User: The target is a bacterial BrnT family toxin.

Target sequence: MGETVIHGRFEWDKEKEMLNMKKHGISFEEILPMFDDPLFWEREDFIHSSLDEIRYIGTAKVNGFAVIVSSYTERERIRIISARASTKEEERFYEQWCKQFYN

Starting minibinder: MTREELKKLSLEELIALAAKYQQQGLRKAYEAASKGESPEAVAALAREVEKDGQTYMKQIYKASEDEEKAIDILIDIILSMQ

Folding the sequences together gives this model.
Amino acid sequence: MGETVIHGRFEWDKEKEMLNMKKHGISFEEILPMFDDPLFWEREDFIHSSLDEIRYIGTAKVNGFAVIVSSYTERERIRIISARASTKEEERFYEQWCKQFYN
Amino acid sequence: MTREELKKLSLEELIALAAKYQQQGLRKAYEAASKGESPEAVAALAREVEKDGQTYMKQIYKASEDEEKAIDILIDIILSMQ
């Protein structure tokens, strides 16, 4: 159990954020805008979910051009577990997903 | 797989199979996008993946007090993915 950071409607384990920055170069604070993207695409993470806690994987844009893939769960707040840049395949898919809203 | 075959699997094996079929659905959506299929076609495939996940979450959470019901729901979900 590490220190829990509280940031508005979000929370995360500080140690997990530090590990995420080492691995992916991305802090959890900088990707929070993805959760306000109206084109946010989410799915359940079957492998990492349990009957006690459902995990999700979300894909969205941050700052208008960085497509981020994040895993998270919902408690009282949204708890961020990981975040990384999308692969080219994921980015291509996300762009097509978005086009349905622009006609 | 048939319902009878799925009933022989453990909960862990059923979850892994659901994850496998979800990944296959995601693969189809990724391939459709790569091939330049219409945004509507790609979105339809994406919504199938999204719908299956939402259904699983809601039904498993609802049945979390009864493992037998949770297994039956998961089997129904897997059959719908085939």

All structures here are modelled, and every verdict on binding is a prediction from those models, not a measurement.

What happens if the binder takes alanine 33 to glutamine, methionine 57 to histidine and isoleucine 60 to tryptophan?

Model: The modelled interface deteriorates sharply. Originally, Ala33 rests against the target's Phe93 and Gln96, Met57 against its Glu44, Ile54 and Tyr56, and Ile60 grazes its Leu51. Crowding is possible, but the variant has no reliable placement and no single substitution can be blamed. The start remains the working design.

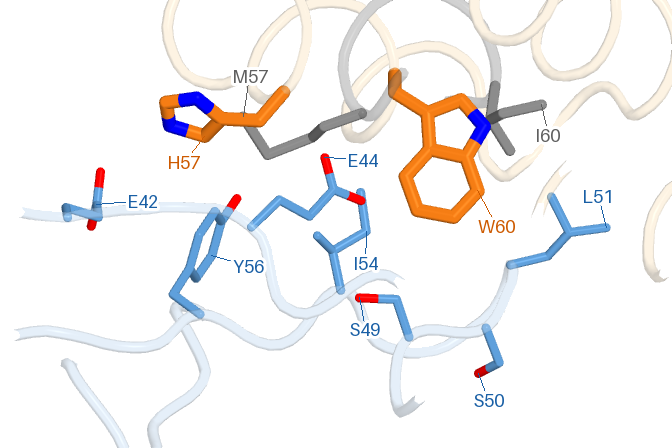
Methionine 57 to histidine and isoleucine 60 to tryptophan near target Glu44, Leu51, Ile54 and Tyr56, with old side chains gray, new ones orange and target residues blue. Each close-up shows one of several predicted models, with close polar atoms joined by dashes; the discussion ignores those that don't recur across predictions.

User: What about alanine 46 to phenylalanine?

Model: This is expected to be a much weaker binder. Ala46, in helix 3, nestles among the target's Trp41, Phe93 and Trp97. The variant cannot be placed confidently, probably because another ring does not fit there.

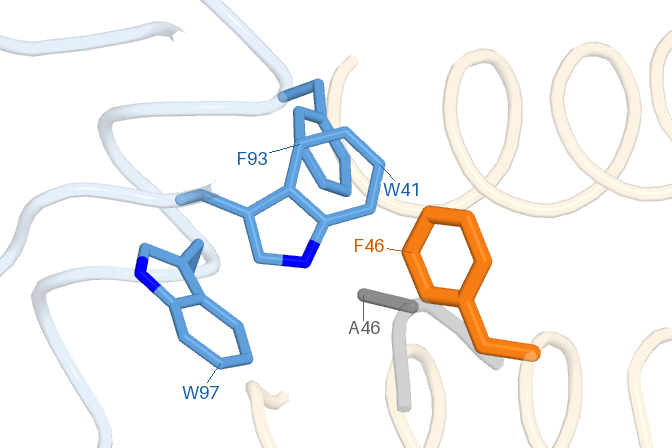
Alanine 46 to phenylalanine, overlaid on the earlier pose beside target Trp41, Phe93 and Trp97.

User: And isoleucine 15 to lysine?

Model: The modelled interface improves. Ile15, in helix 2, only brushes target Phe46, whereas lysine lies against target Ile47 and hydrogen-bonds to the backbone of Ile47 and Ser49. Its long reach and terminal amine plausibly suit that exposed backbone. Binder Leu26 and Val49 also gain contact with target Arg43. Lys15 enters the working design.

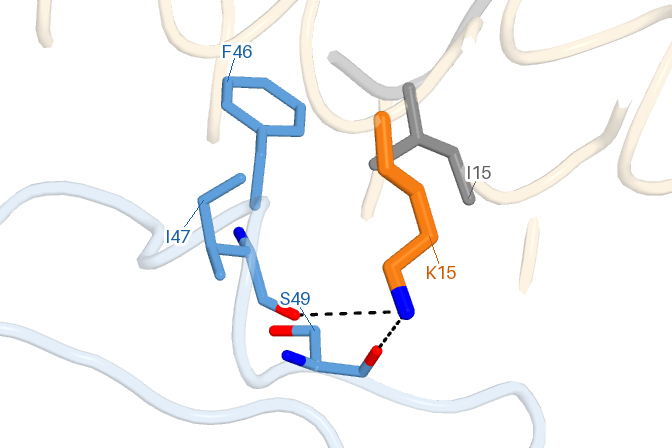
Isoleucine 15 to lysine beside target Phe46, Ile47 and Ser49.

User: How does the binder's tyrosine 56 to arginine fare?

Model: Predicted binding is about the same. Neither side chain at this helix 4 position holds a steady contact with the target in this comparison, and tyrosine stays.

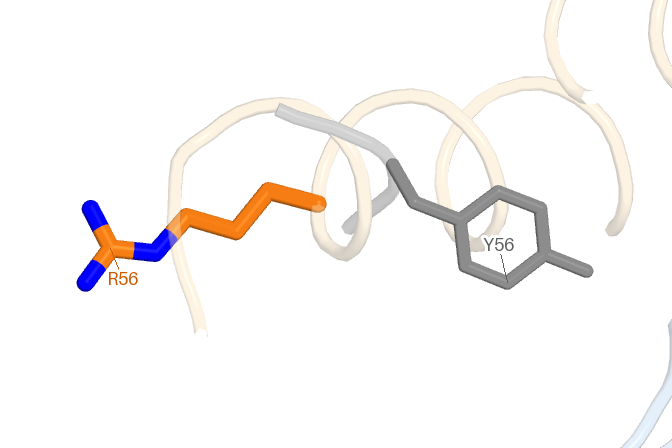
Tyrosine 56 to arginine, with the old binder overlaid on the new pose and no target residue near enough to draw.

User: What does glutamate 50 to glutamine do?

Model: It is predicted to improve binding. Glu50, in helix 3, hardly reaches the target's Trp41, Glu42 and Trp97. Glutamine settles against Trp41 and hydrogen-bonds to both it and the Glu42 backbone. An amide can donate hydrogen bonds and removes a negative charge near Glu42, which may explain the gain. Gln50 is carried forward.

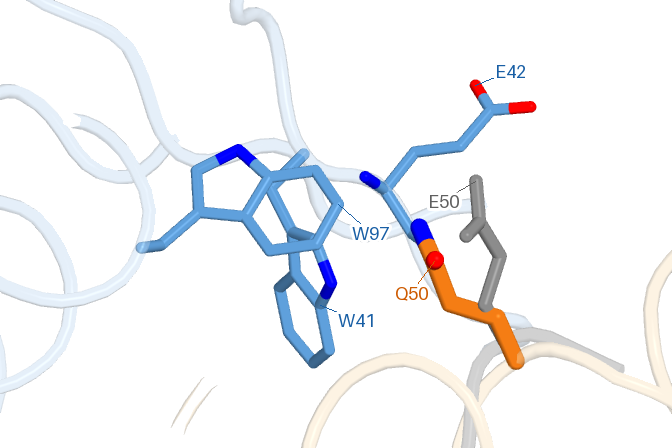
Glutamate 50 to glutamine beside target Trp41, Glu42 and Trp97.

User: And glutamine 54 to lysine?

Model: The design is roughly level by the score. In helix 4, Gln54 touches and hydrogen-bonds to target Glu42, while its backbone bonds to target Glu44. Lysine exchanges these for a salt bridge with Glu42, apparently an even trade. The working design is unchanged.

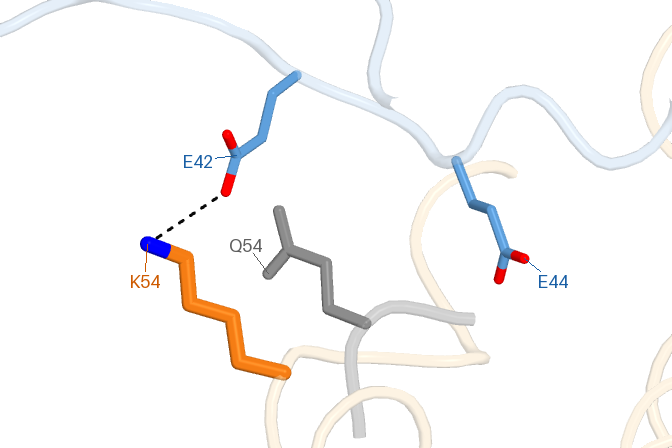
Glutamine 54 to lysine beside target Glu42 and Glu44.

User: What about proline 39 to histidine?

Model: The modelled interface holds steady. Pro39, in helix 3, meets target Lys99 and Gln100. Histidine adds target Gln96, but the backbone of binder Glu37 loses its hydrogen bond to that residue, perhaps cancelling any benefit. Proline stays.

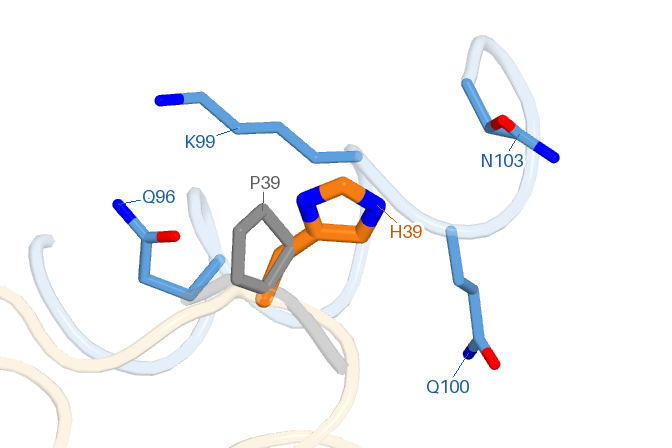
Proline 39 to histidine beside target Gln96, Lys99 and Gln100.

User: Suppose a design combines lysine 15 to valine, glutamine 22 to methionine and glutamine 50 to aspartate?

Model: That is predicted to impair binding severely, and no dependable pose emerges. All three original residues hydrogen-bond to the target's backbone: Lys15 at Ile47 and Ser49, Gln22 at Glu44, and Gln50 at Glu42. None of the new side chains can donate such bonds, a likely cause, though their separate effects are unknown.

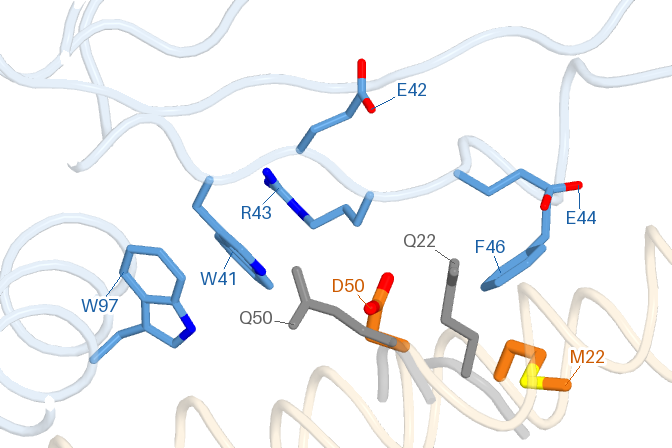
Glutamine 50 to aspartate and glutamine 22 to methionine near target Trp41, Glu42, Glu44 and Phe46.

User: How about glutamine 54 to lysine, serine 64 to arginine and glutamate 67 to lysine?

Model: A much stronger binder is expected. Lys54 now forms salt bridges with target Glu42 and Glu74, leans on target Tyr56 and keeps the backbone bond to Glu44. In a binder loop, Arg64 presses on target Leu51, which serine only skimmed. Position 67 loosens its contact with Leu51, while binder Ala70 gains one.

Added positive charge may suit this acidic region, but Lys54 alone makes little difference, so the credit belongs to the combination. All three join the working design.

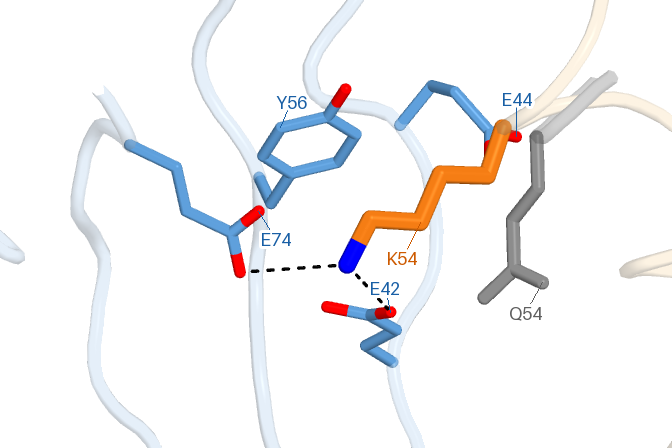
Glutamine 54 to lysine beside target Glu42, Glu44, Tyr56 and Glu74.

User: What comes of valine 42 to methionine, arginine 47 to isoleucine and isoleucine 77 to tyrosine?

Model: Predicted binding scarcely moves. Met42 adds contact with target Trp97, and Tyr77 adds a hydrogen bond to target Glu44. However, position 47 loses its hydrogen bond to target Gln100, and Gln50 its bond to target Trp41. Gains and losses seem to balance, and none of the three is kept.

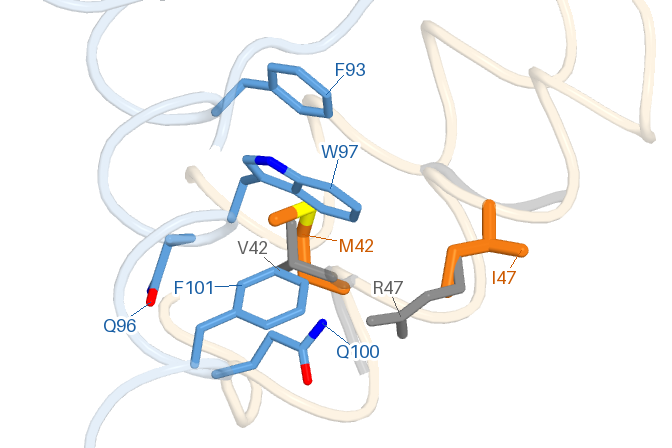
Valine 42 to methionine and arginine 47 to isoleucine near target Phe93, Gln96, Trp97 and Gln100.

User: And alanine 16 to tyrosine, glycine 53 to threonine and methionine 57 to valine?

Model: This design is inferior by the score. Positions 16 and 53 make only glancing contact before and after. Val57 keeps target Glu44 and Ile54 but trades Phe46 for Tyr56, while binder Lys54, Tyr61 and Arg64 each lose packing. Two beta-branched residues may unsettle helix 4, although neither is tested alone.

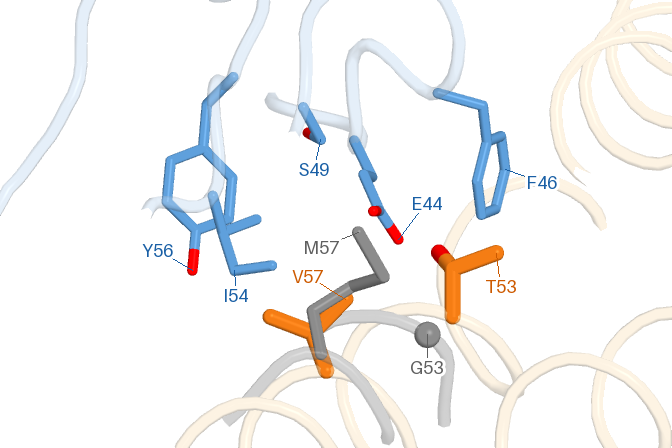
Methionine 57 to valine and glycine 53 to threonine near target Glu44, Phe46, Ile54 and Tyr56.

User: What does arginine 47 to tyrosine do?

Model: It leaves expected binding about level. Tyrosine still lies against target Trp97 but lacks the hydrogen bond to Gln100, suggesting that bond is dispensable. Arginine stays.

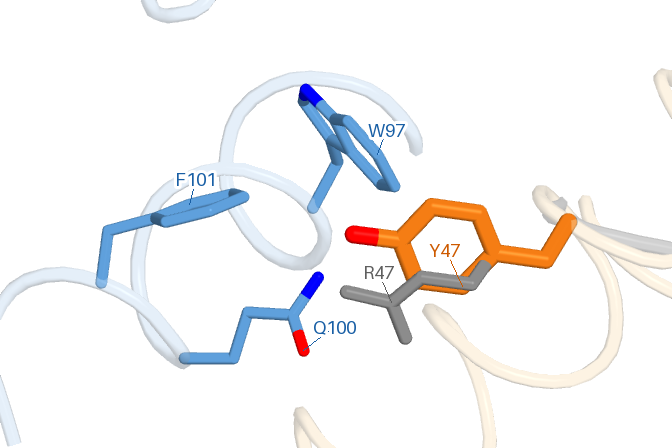
Arginine 47 to tyrosine beside target Trp97, Gln100 and Phe101.

User: And methionine 81 to glycine?

Model: The modelled interface deteriorates greatly. Met81, in helix 5, sits against target Phe46, and glycine makes no lasting contact. Losing the side chain probably uncovers part of that hydrophobic ring, and glycine may also loosen the helix.

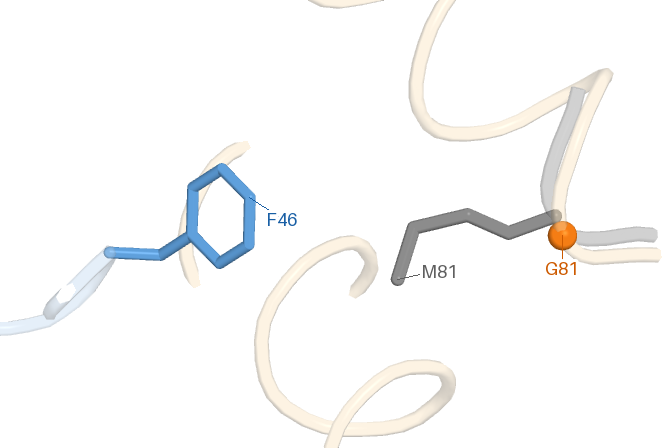
Methionine 81 to glycine beside target Phe46.

User: What about alanine 19 to leucine, glutamine 22 to tyrosine and arginine 47 to proline?

Model: By the score, this is far inferior, with no trustworthy pose. Ala19 normally fits against target Ile47, Gln22 hydrogen-bonds to target Arg43 and the Glu44 backbone, and Arg47 meets target Trp97 and Gln100. Larger residues could crowd helix 2 and proline could distort helix 3, but these effects cannot be separated.

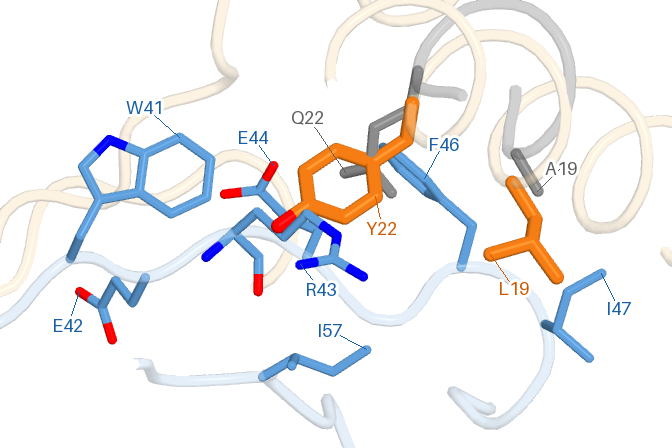
Glutamine 22 to tyrosine and alanine 19 to leucine, overlaid on the earlier pose near target Arg43, Glu44, Phe46 and Ile47.

User: How does alanine 18 to methionine fare?

Model: It is expected to give a weaker binder. Both residues touch target Phe46 from helix 2, but with methionine, binder Ile77 loses contact with that ring. The longer side chain seems to displace its neighbour.

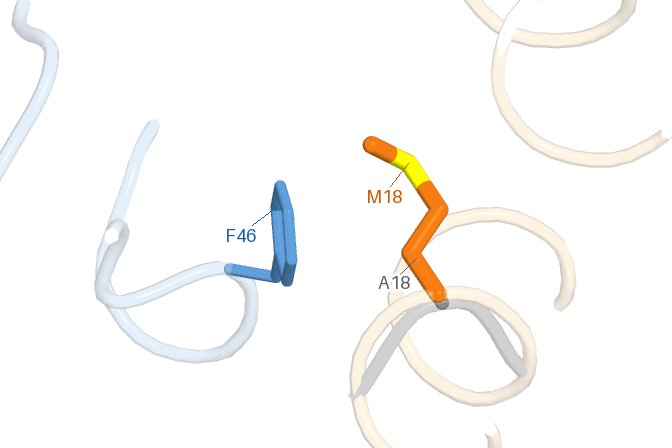
Alanine 18 to methionine beside target Phe46.

User: And arginine 47 to lysine?

Model: The prediction is essentially unchanged. Lysine keeps contact with target Trp97, presumably through its hydrocarbon stem, and gives up the Gln100 hydrogen bond at no evident cost. Arginine is retained.

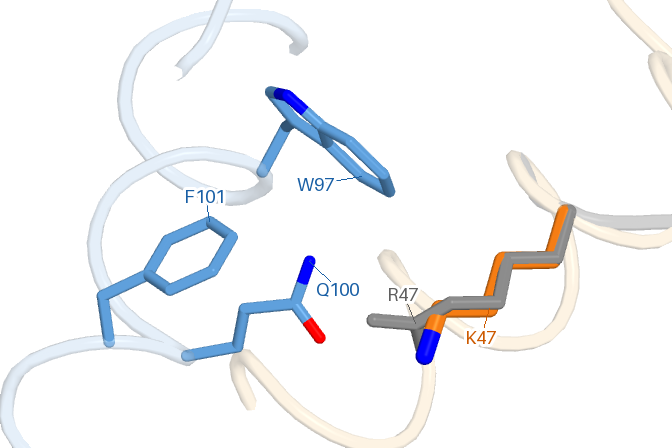
Arginine 47 to lysine beside target Trp97, Gln100 and Phe101.

User: Which design ranks highest overall?

Model: The working design with isoleucine 15 to lysine, glutamate 50 to glutamine, glutamine 54 to lysine, serine 64 to arginine and glutamate 67 to lysine. Its interface is modelled with confidence, and it is predicted to bind far better than the start.

Its sequence is: MTREELKKLSLEELKALAAKYQQQGLRKAYEAASKGESPEAVAALAREVQKDGKTYMKQIYKAREDKEKAIDILIDIILSMQ

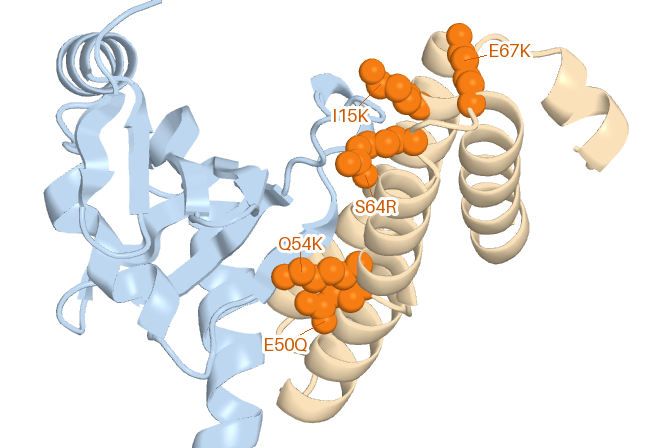
The whole final complex, with the target pale blue, the binder pale orange and side chains that differ from the start as orange spheres.

User: What does this target want from a binder?

Model: The predictions favor hydrogen-bond donors facing the target's backbone from Glu42 to Ser49: binder Lys15 and Gln50, and probably Gln22. They also favor Lys54, Arg64 and Lys67 as a set, near the target's acidic strands and Leu51 loop.

Around the target's aromatic rings, size appears to matter. The models prefer small alanines at binder positions 18 and 46, and the longer, hydrophobic Met81 against target Phe46. Binder positions 39 and 56 tolerate the replacements tried, and 47 accepts tyrosine or lysine.

The predictions argue against bulk at 18 or 46, against removing the side chain at 81 and, from combined substitutions only, against stripping the donors or putting proline within helix 3.